# Reshaping a nanobody against a DUF2288 protein

The target was a DUF2288 domain-containing protein from Pseudomonadota. Its binding site comprised two helical stretches and the adjoining loop and strand residues.

Target sequence: MSSGLNNTEDKKSEVSHHKLNLETSKTPWRELLPFFAKGTVIYVSSNLDLIDVAHQLSIDNEEKIKEWMKKKYVEKVSDELAKAWHKNNMIVWAVVIKPWILVQPTNNRP

Starting nanobody: QVQLQESGGGLVQAGGSLRLSCAASGNIDSLDFVGWYRQAPGKEREFVAAISDDGYAFYADSVKGRFTISRDNAKNTVYLQMNSLKPEDTAVYYCASGGGDYWGQGTQVTVSS

Here is the predicted structure of the unmutated complex.
Amino acid sequence: MSSGLNNTEDKKSEVSHHKLNLETSKTPWRELLPFFAKGTVIYVSSNLDLIDVAHQLSIDNEEKIKEWMKKKYVEKVSDELAKAWHKNNMIVWAVVIKPWILVQPTNNRP
Amino acid sequence: QVQLQESGGGLVQAGGSLRLSCAASGNIDSLDFVGWYRQAPGKEREFVAAISDDGYAFYADSVKGRFTISRDNAKNTVYLQMNSLKPEDTAVYYCASGGGDYWGQGTQVTVSS
């Protein structure tokens, strides 16, 4: 039964998917610098689909996230990358999964 | 190795101003961003403002328009000018490198109402 729990969980998942689709946007990296300074910006490798990673994070799939982190496909944006993106005025794909912002370069490489 | 040392904290009345200084020494060419963070009692450390080596400054929303960060490369010093101070600005202010690898000891700022 628990339709309330199922509805709440389904509604939360549906809202997260819908929000991910609407909130995935090209964003100037410089606008994300305050969040980078907080340590809440996560790099997603071009080998992965940004929306798929955001979805797995939103449902707290710790095993999948840990697997990707071990392979360096998902990790905090490094100081070197942040500096390069700043110097080049990069635009990144960004999606918010509180408290995190997941980013992926809009080109193949910075 | 980079060393960061803060100065300029103190007690000030609401509406007043303070200027914090962060002197950097050591291998400072490796620094991308230098910034200010603050921690009020019982709260987590939060970002305040940072400035890149090329002079690009950015701020937390709560301090925009009131605080100004700048740097003097000849003195290897980053400044935080804090104007229109409010009681909620009361905190220990830390100078830190981007990524959090290097931190100063902190300087207390207390804003009385």

All structures and outcomes here were predicted by computer, and none was checked by experiment. Numbering runs sequentially along each chain and follows no antibody scheme.

One target helix presented Arg30, a hydrophobic patch of Leu33, Pro34, Phe36 and Ala37, and then Lys38. The other, more polar, carried Asp79, Ala82, Lys83 and His86. The nanobody met them mainly with its CDR1 and CDR2 loops, helped by framework residues Tyr37 and Phe47. Every mutation was made in the nanobody, each time on the best design so far.

## The three loops around the site

The first mutant combined phenylalanine 33 to isoleucine, aspartate 54 to glutamate and glycine 99 to histidine. Phe33 had packed against target Leu33, Phe36, Ala82 and His86, Asp54 had bonded to target His86 and Lys87, and Gly99 had grazed target Asp79. The mutant ranked far worse than the start. It could not be placed reliably on the target, and no single mutation could be blamed.

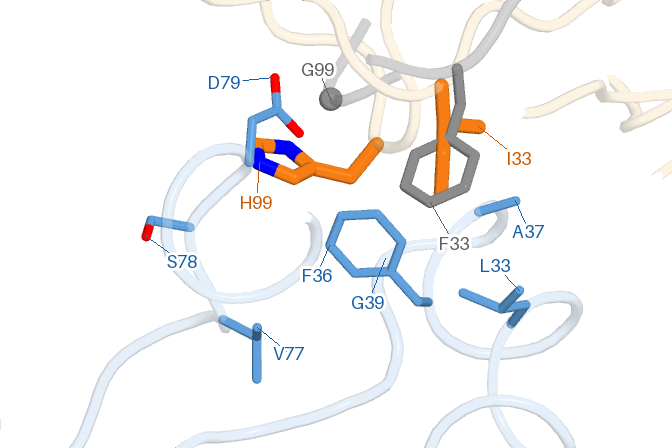
Glycine 99 to histidine and phenylalanine 33 to isoleucine near target Phe36 and Asp79, with old side chains gray, new ones orange and target residues blue. Here and below, any dashes link polar atoms that lie close in one sampled model; the text follows the consensus of the predictions, so the two can differ.

Next came aspartate 53 to asparagine, tyrosine 56 to tryptophan and tyrosine 59 to histidine. Asp53 had formed a salt bridge with target Lys83, Tyr56 had lain against target Arg30, Leu33 and His86, and Tyr59 had no lasting partner. The predicted effect was negative. The docking was uncertain, but a lost charge pair or an oversized ring could have been responsible.

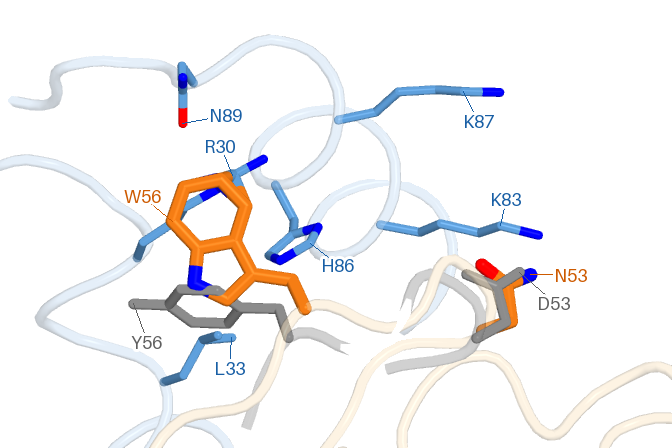
Tyrosine 56 to tryptophan and aspartate 53 to asparagine, with target Arg30, Leu33, Lys83 and His86.

Glycine 99 to aspartate altered only the CDR3 residue that brushed target Asp79. This mutant was predicted to bind worse. No dependable complex emerged, though repulsion between neighbouring carboxylates was a plausible cause.

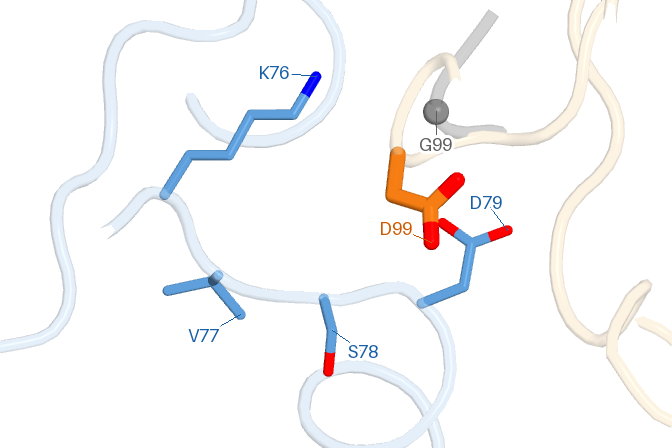
Glycine 99 to aspartate beside target Lys76 and Asp79.

Aspartate 32 to lysine was paired with glycine 99 to histidine. Asp32 had rested on target Lys83, close to the like charge of Asp79, which the nanobody's Gly99 also skimmed. The pair ranked far worse and left the binding mode unresolved. Lysine may have exchanged one repulsion for another, now with target Lys83, but the histidine could equally have mattered.

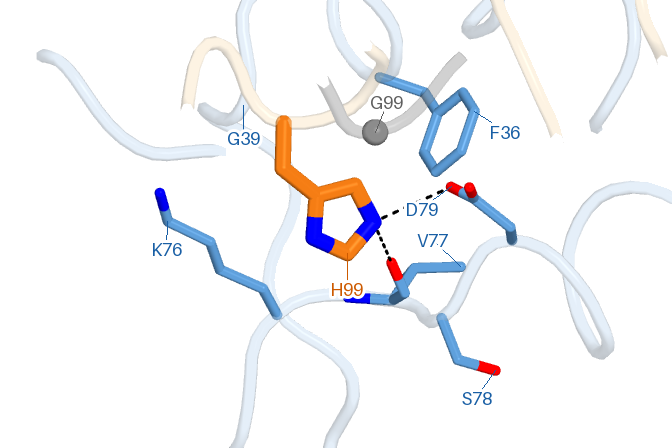
Glycine 99 to histidine among target Phe36, Lys76 and Asp79.

Three acids then changed: aspartate 32 to glutamate, aspartate 54 to glutamate and aspartate 101 to alanine. The first had touched target Lys83, the second His86 and Lys87, and the third nothing consistently. The combination was predicted to impair binding severely. With no trustworthy structure, it was only a guess that the longer acids fitted their partners poorly.

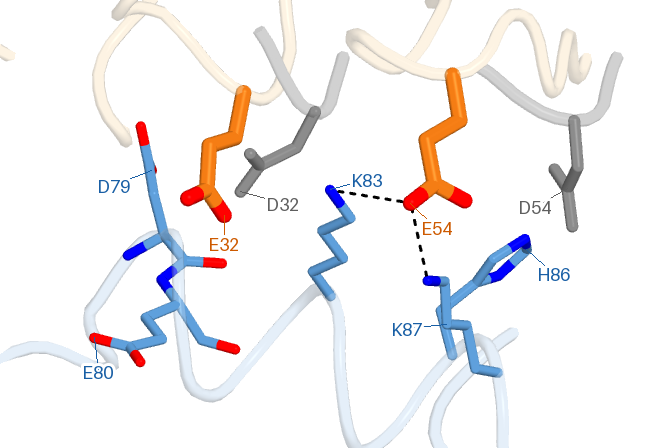
Aspartates 32 and 54 to glutamate, with target Asp79, Lys83, His86 and Lys87.

Another mutant carried aspartate 54 to glutamine, tyrosine 59 to phenylalanine and glycine 98 to histidine. Asp54 had made a hydrogen bond to target His86 and a salt bridge with Lys87, whereas Tyr59 had no regular contact and Gly98 just reached target Asp79. It ranked far worse. Its placement was doubtful, leaving both lost charge and a crowded CDR3 as possibilities.

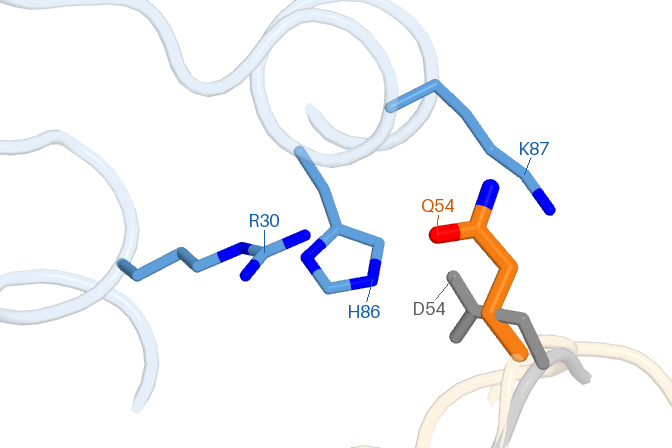
Aspartate 54 to glutamine near target His86 and Lys87, with the mutant superimposed on the earlier complex.

## Around target His86

Serine 52 to lysine lengthened a side chain that had scarcely reached target His86. The ranking was essentially unchanged, and the mutation was not kept. The nanobody docked differently, with Lys52 lying against target Tyr43 and forming a salt bridge with Glu75, so the result said little about lysine's fit at the original site.

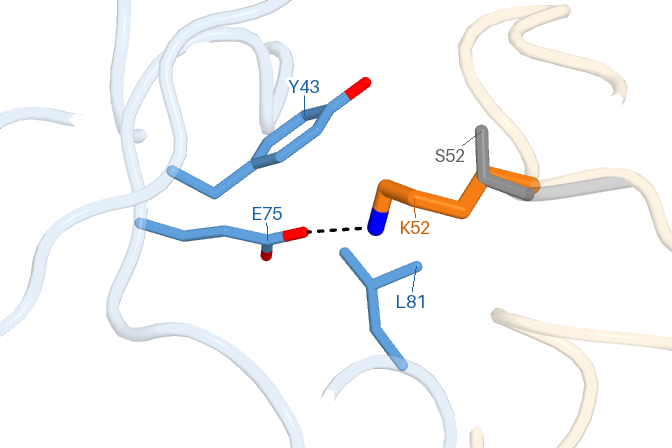
Serine 52 to lysine by target Tyr43 and Glu75, with the old nanobody superimposed on the new arrangement.

Tyrosine 56 to isoleucine replaced the ring that spanned target Arg30, Leu33 and His86. This was predicted to impair binding. The new contacts could not be established, but a short, branched side chain probably could not cover the same surface.

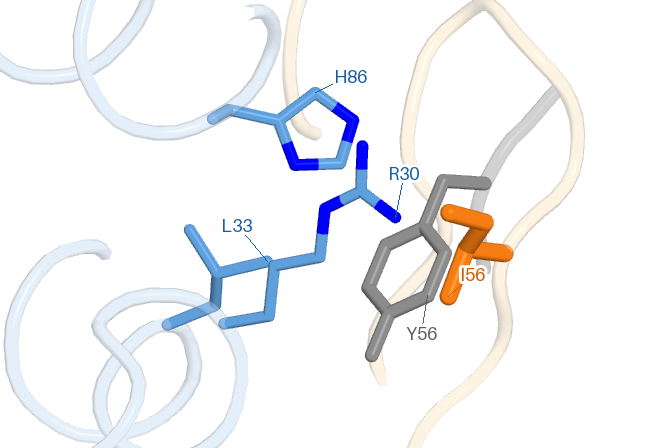
Tyrosine 56 to isoleucine, with target Arg30, Leu33 and His86.

Phenylalanine 33 to leucine came with serine 52 to aspartate and aspartate 101 to glutamate. Phe33 had contacted both target helices, Ser52 had grazed target His86, and Asp101 had no stable partner. The predicted effect was strongly negative. No convincing complex was obtained, although a new charge beside the hydrophobic patch may have contributed.

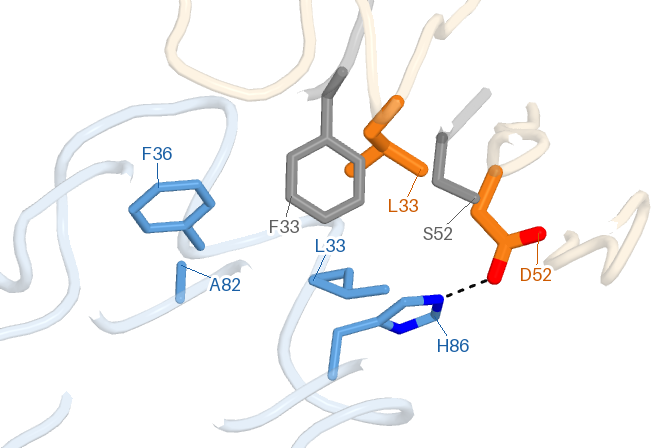
Phenylalanine 33 to leucine and serine 52 to aspartate, with target Leu33, Phe36 and His86.

Aspartate 54 to leucine and aspartate 101 to asparagine neutralized two acids, of which only Asp54 had steady partners, target His86 and Lys87. The mutant ranked worse, so the start remained the best design so far. The geometry was unclear, but leucine's inability to form either polar interaction offered a likely explanation.

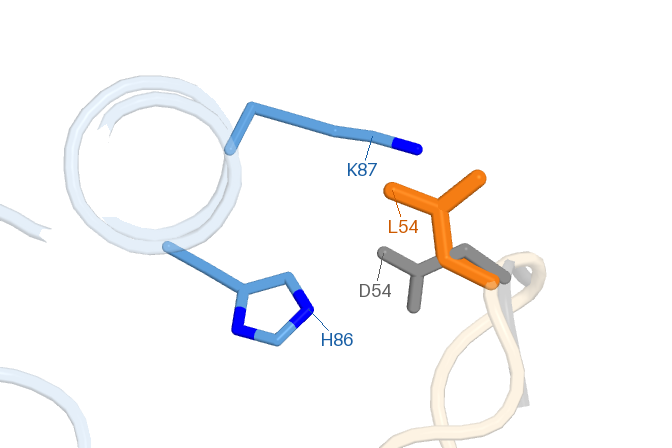
Aspartate 54 to leucine near target His86 and Lys87, with the mutant overlaid on the earlier complex.

## Between target Phe36 and Asp79

Glycine 99 to glutamine put a long, neutral side chain where glycine had only skimmed target Asp79. It was predicted to bind better and became the best design so far. Gln99 packed against target Phe36 and Lys76 and hydrogen-bonded to the backbone of Val77, while the nanobody's Asp32 no longer sat close to target Asp79. Glutamine apparently offered reach and a hydrogen-bonding tip without aspartate's charge or histidine's rigid ring.

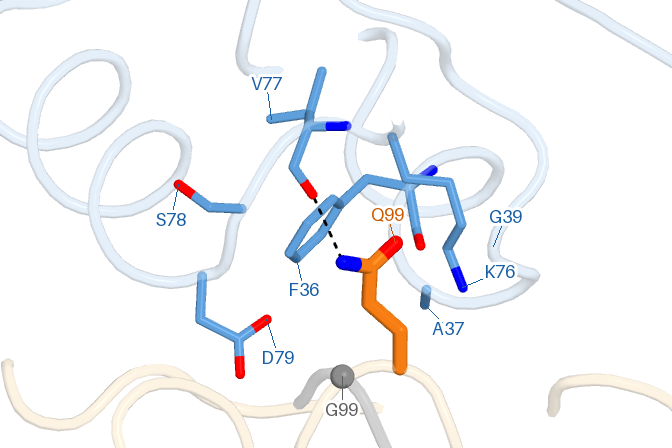
Glycine 99 to glutamine among target Phe36, Lys76, Val77 and Asp79.

On that background came aspartate 32 to tyrosine and serine 52 to leucine. Asp32 by then had a salt bridge with target Lys83, and Ser52 still hardly met target His86. The mutant ranked far better, and both mutations were carried forward. Tyr32 lay across target Phe36, Asp79, Ala82 and Lys83, and Leu52 rested on target His86. The nanobody's Phe33 left target Leu33, Ala82 and Lys83 for Ala37. Broader packing probably outweighed the lost salt bridge, though the credit could not be divided between the two mutations.

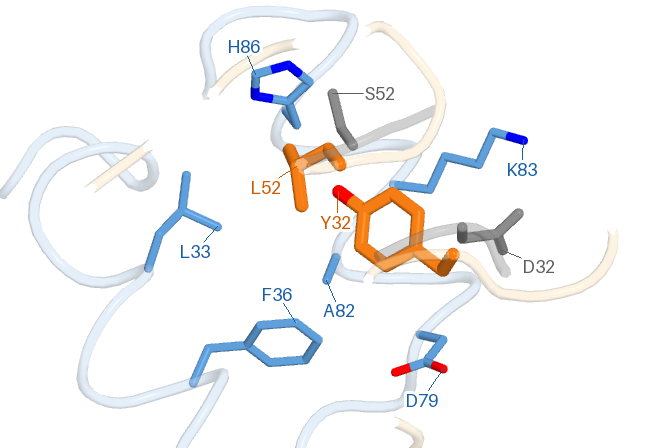
Aspartate 32 to tyrosine and serine 52 to leucine, with target Phe36, Asp79, Lys83 and His86.

Tyrosine 32 to aspartate was then combined with glutamine 99 to serine. Tyr32 had bridged the helices, while Gln99 had touched target Phe36, Gly39 and Lys76 and hydrogen-bonded to Val77 and Asp79. This mutant was predicted to bind far worse. The nanobody shifted, with Asp32 regaining its salt bridge to target Lys83 and Ser99 hydrogen-bonding to target Asp79. These polar contacts seemed a poor substitute for the lost packing.

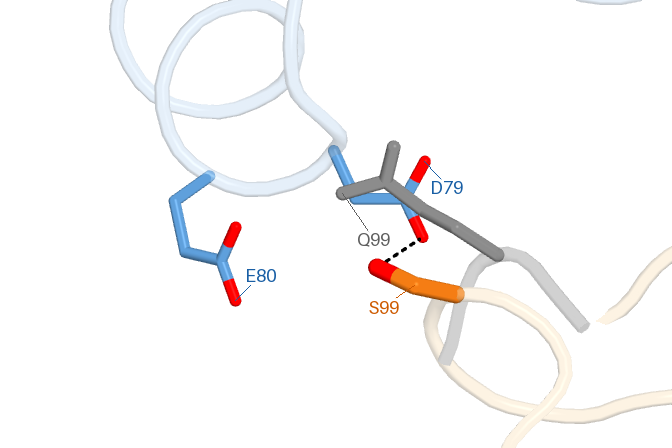
Glutamine 99 to serine near target Asp79 and Glu80, with the old nanobody overlaid on the new arrangement.

## The patch around target Pro34 and Ala37

The next mutant joined tyrosine 32 to lysine, aspartate 53 to glutamate and phenylalanine 58 to tryptophan. Tyr32 had spanned both helices, Asp53 had paired with target Lys83, and Phe58 had covered target Leu33, Pro34 and Ala37. The predicted effect was large and negative. Glu53 kept the salt bridge, but Lys32 found no lasting partner and Trp58 missed target Ala37, which pointed to lost packing as the cause.

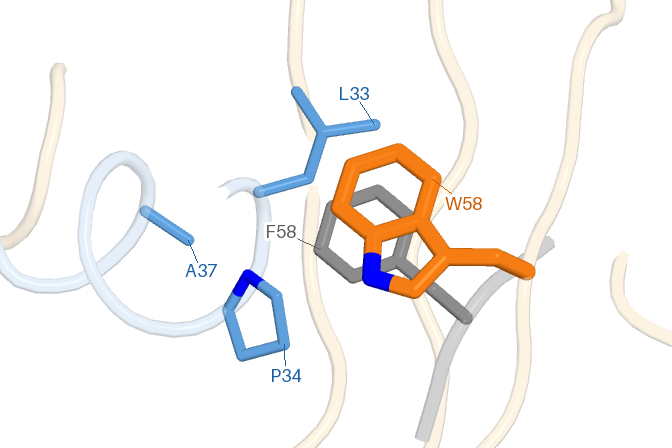
Phenylalanine 58 to tryptophan against target Leu33, Pro34 and Ala37.

Phenylalanine 58 to tyrosine added just a hydroxyl to the ring covering target Leu33, Pro34 and Ala37. It ranked far worse. Tyr58 lost target Ala37, and the nanobody's Tyr37, Tyr56 and Gln99 stopped packing against target Ala37, Arg30 and Gly39, respectively. The hydroxyl may have been hard to accommodate at this nonpolar patch, disturbing the wider fit.

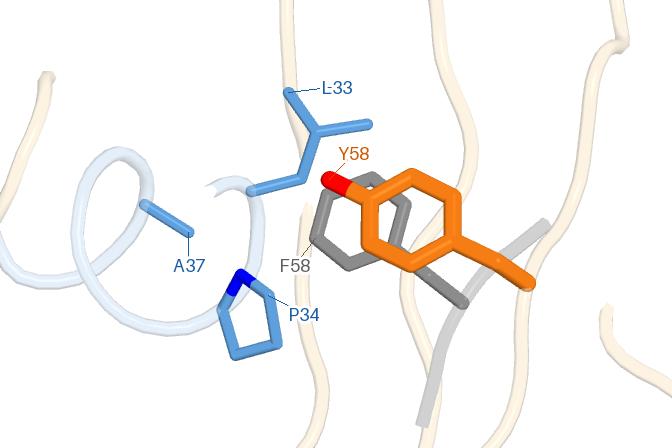
Phenylalanine 58 to tyrosine against target Leu33, Pro34 and Ala37.

Phenylalanine 33 to valine, valine 34 to methionine and glycine 100 to threonine were tried together. Phe33 had been touching target Phe36 and Ala37, while the other two had no consistent contact. The trio was predicted to improve binding and gave the new best design so far.

Val33 kept both contacts, Met34 made no steady ones, and Thr100 packed against target Lys38 and hydrogen-bonded to its backbone. Leu52 also reached target Leu33, although some framework packing was lost. The threonine's bond may have helped, and Tyr32 may have made a ring at position 33 dispensable, but none of the three mutations was tested alone.

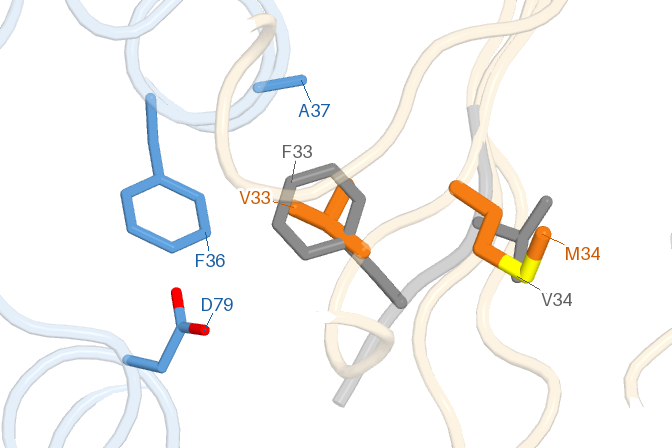
Phenylalanine 33 to valine and valine 34 to methionine, with target Phe36, Ala37 and Asp79.

## Across the two helices

Leucine 52 to threonine shortened the side chain lying against target Leu33 and His86. The mutant was predicted to bind worse. Thr52 made no sustained contact, Asp54 lost its hydrogen bond to target His86, and Val33 and Tyr56 came off target Ala37 and Arg30, respectively. Leucine's nonpolar bulk probably helped to seat its neighbours.

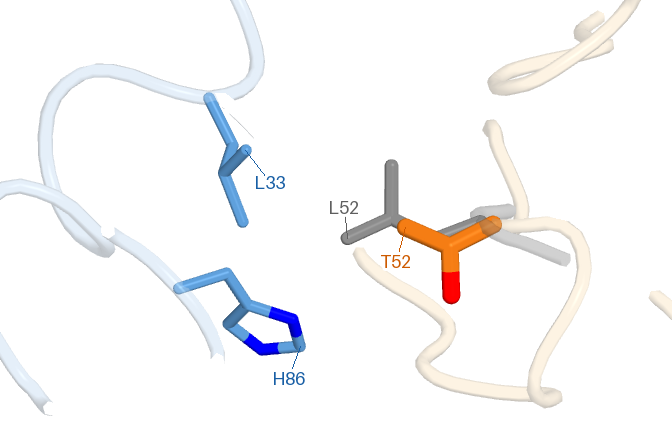
Leucine 52 to threonine near target Leu33 and His86.

Tyrosine 32 to asparagine and aspartate 53 to asparagine replaced the ring on target Phe36, Asp79, Ala82 and Lys83 and the acid paired with that lysine. This mutant ranked far worse. Asn32 touched only target Asp79, and Asn53 had no stable partner, so lost packing and lost charge may both have counted.

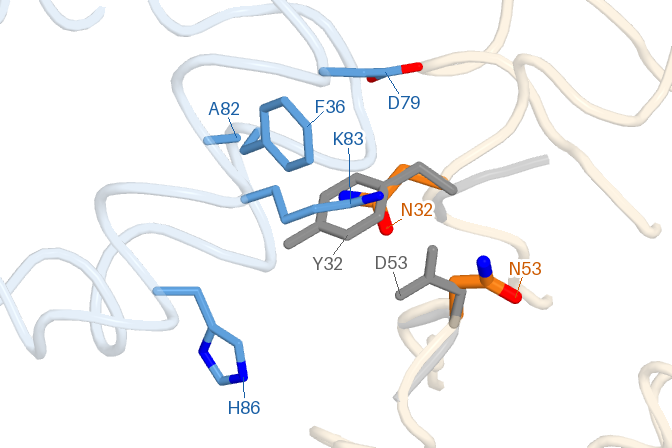
Tyrosine 32 and aspartate 53 to asparagine, with target Phe36, Asp79, Ala82 and Lys83.

## The interface as a whole

The best design overall carried Tyr32, Val33, Met34, Leu52, Gln99 and Thr100. It ranked far better than the start, and its interface was modelled with confidence.

Final nanobody: QVQLQESGGGLVQAGGSLRLSCAASGNIDSLYVMGWYRQAPGKEREFVAAILDDGYAFYADSVKGRFTISRDNAKNTVYLQMNSLKPEDTAVYYCASGQTDYWGQGTQVTVSS

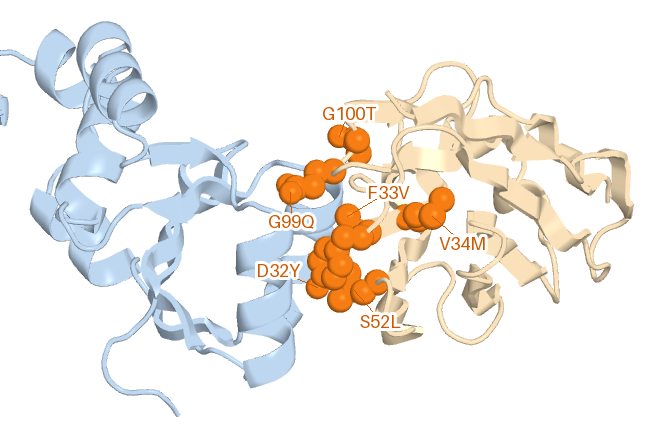
The final complex, with the target pale blue, the nanobody pale orange and side chains that differ from the start as orange spheres.

The predictions favored a binder that packed across both target helices, with tyrosines at positions 32 and 56, leucine at 52 and phenylalanine at 58 over the hydrophobic patch. In that setting, valine sufficed at 33. In CDR3 they favored neutral side chains combining packing with hydrogen bonds to the target backbone: glutamine at 99 and, less certainly, threonine at 100. The retained aspartates supplied polar contacts, Asp53 to target Lys83, Asp54 to target His86 and Asp101 to target Lys76, while framework Tyr37 and Phe47 met target Ala37 and Pro34.

Single mutants argued against aspartate at 99, isoleucine at 56, threonine in place of Leu52 and, most strongly, tyrosine at 58. Combined mutants suggested also avoiding charged or small polar replacements for Tyr32, and changes to Asp53 or Asp54.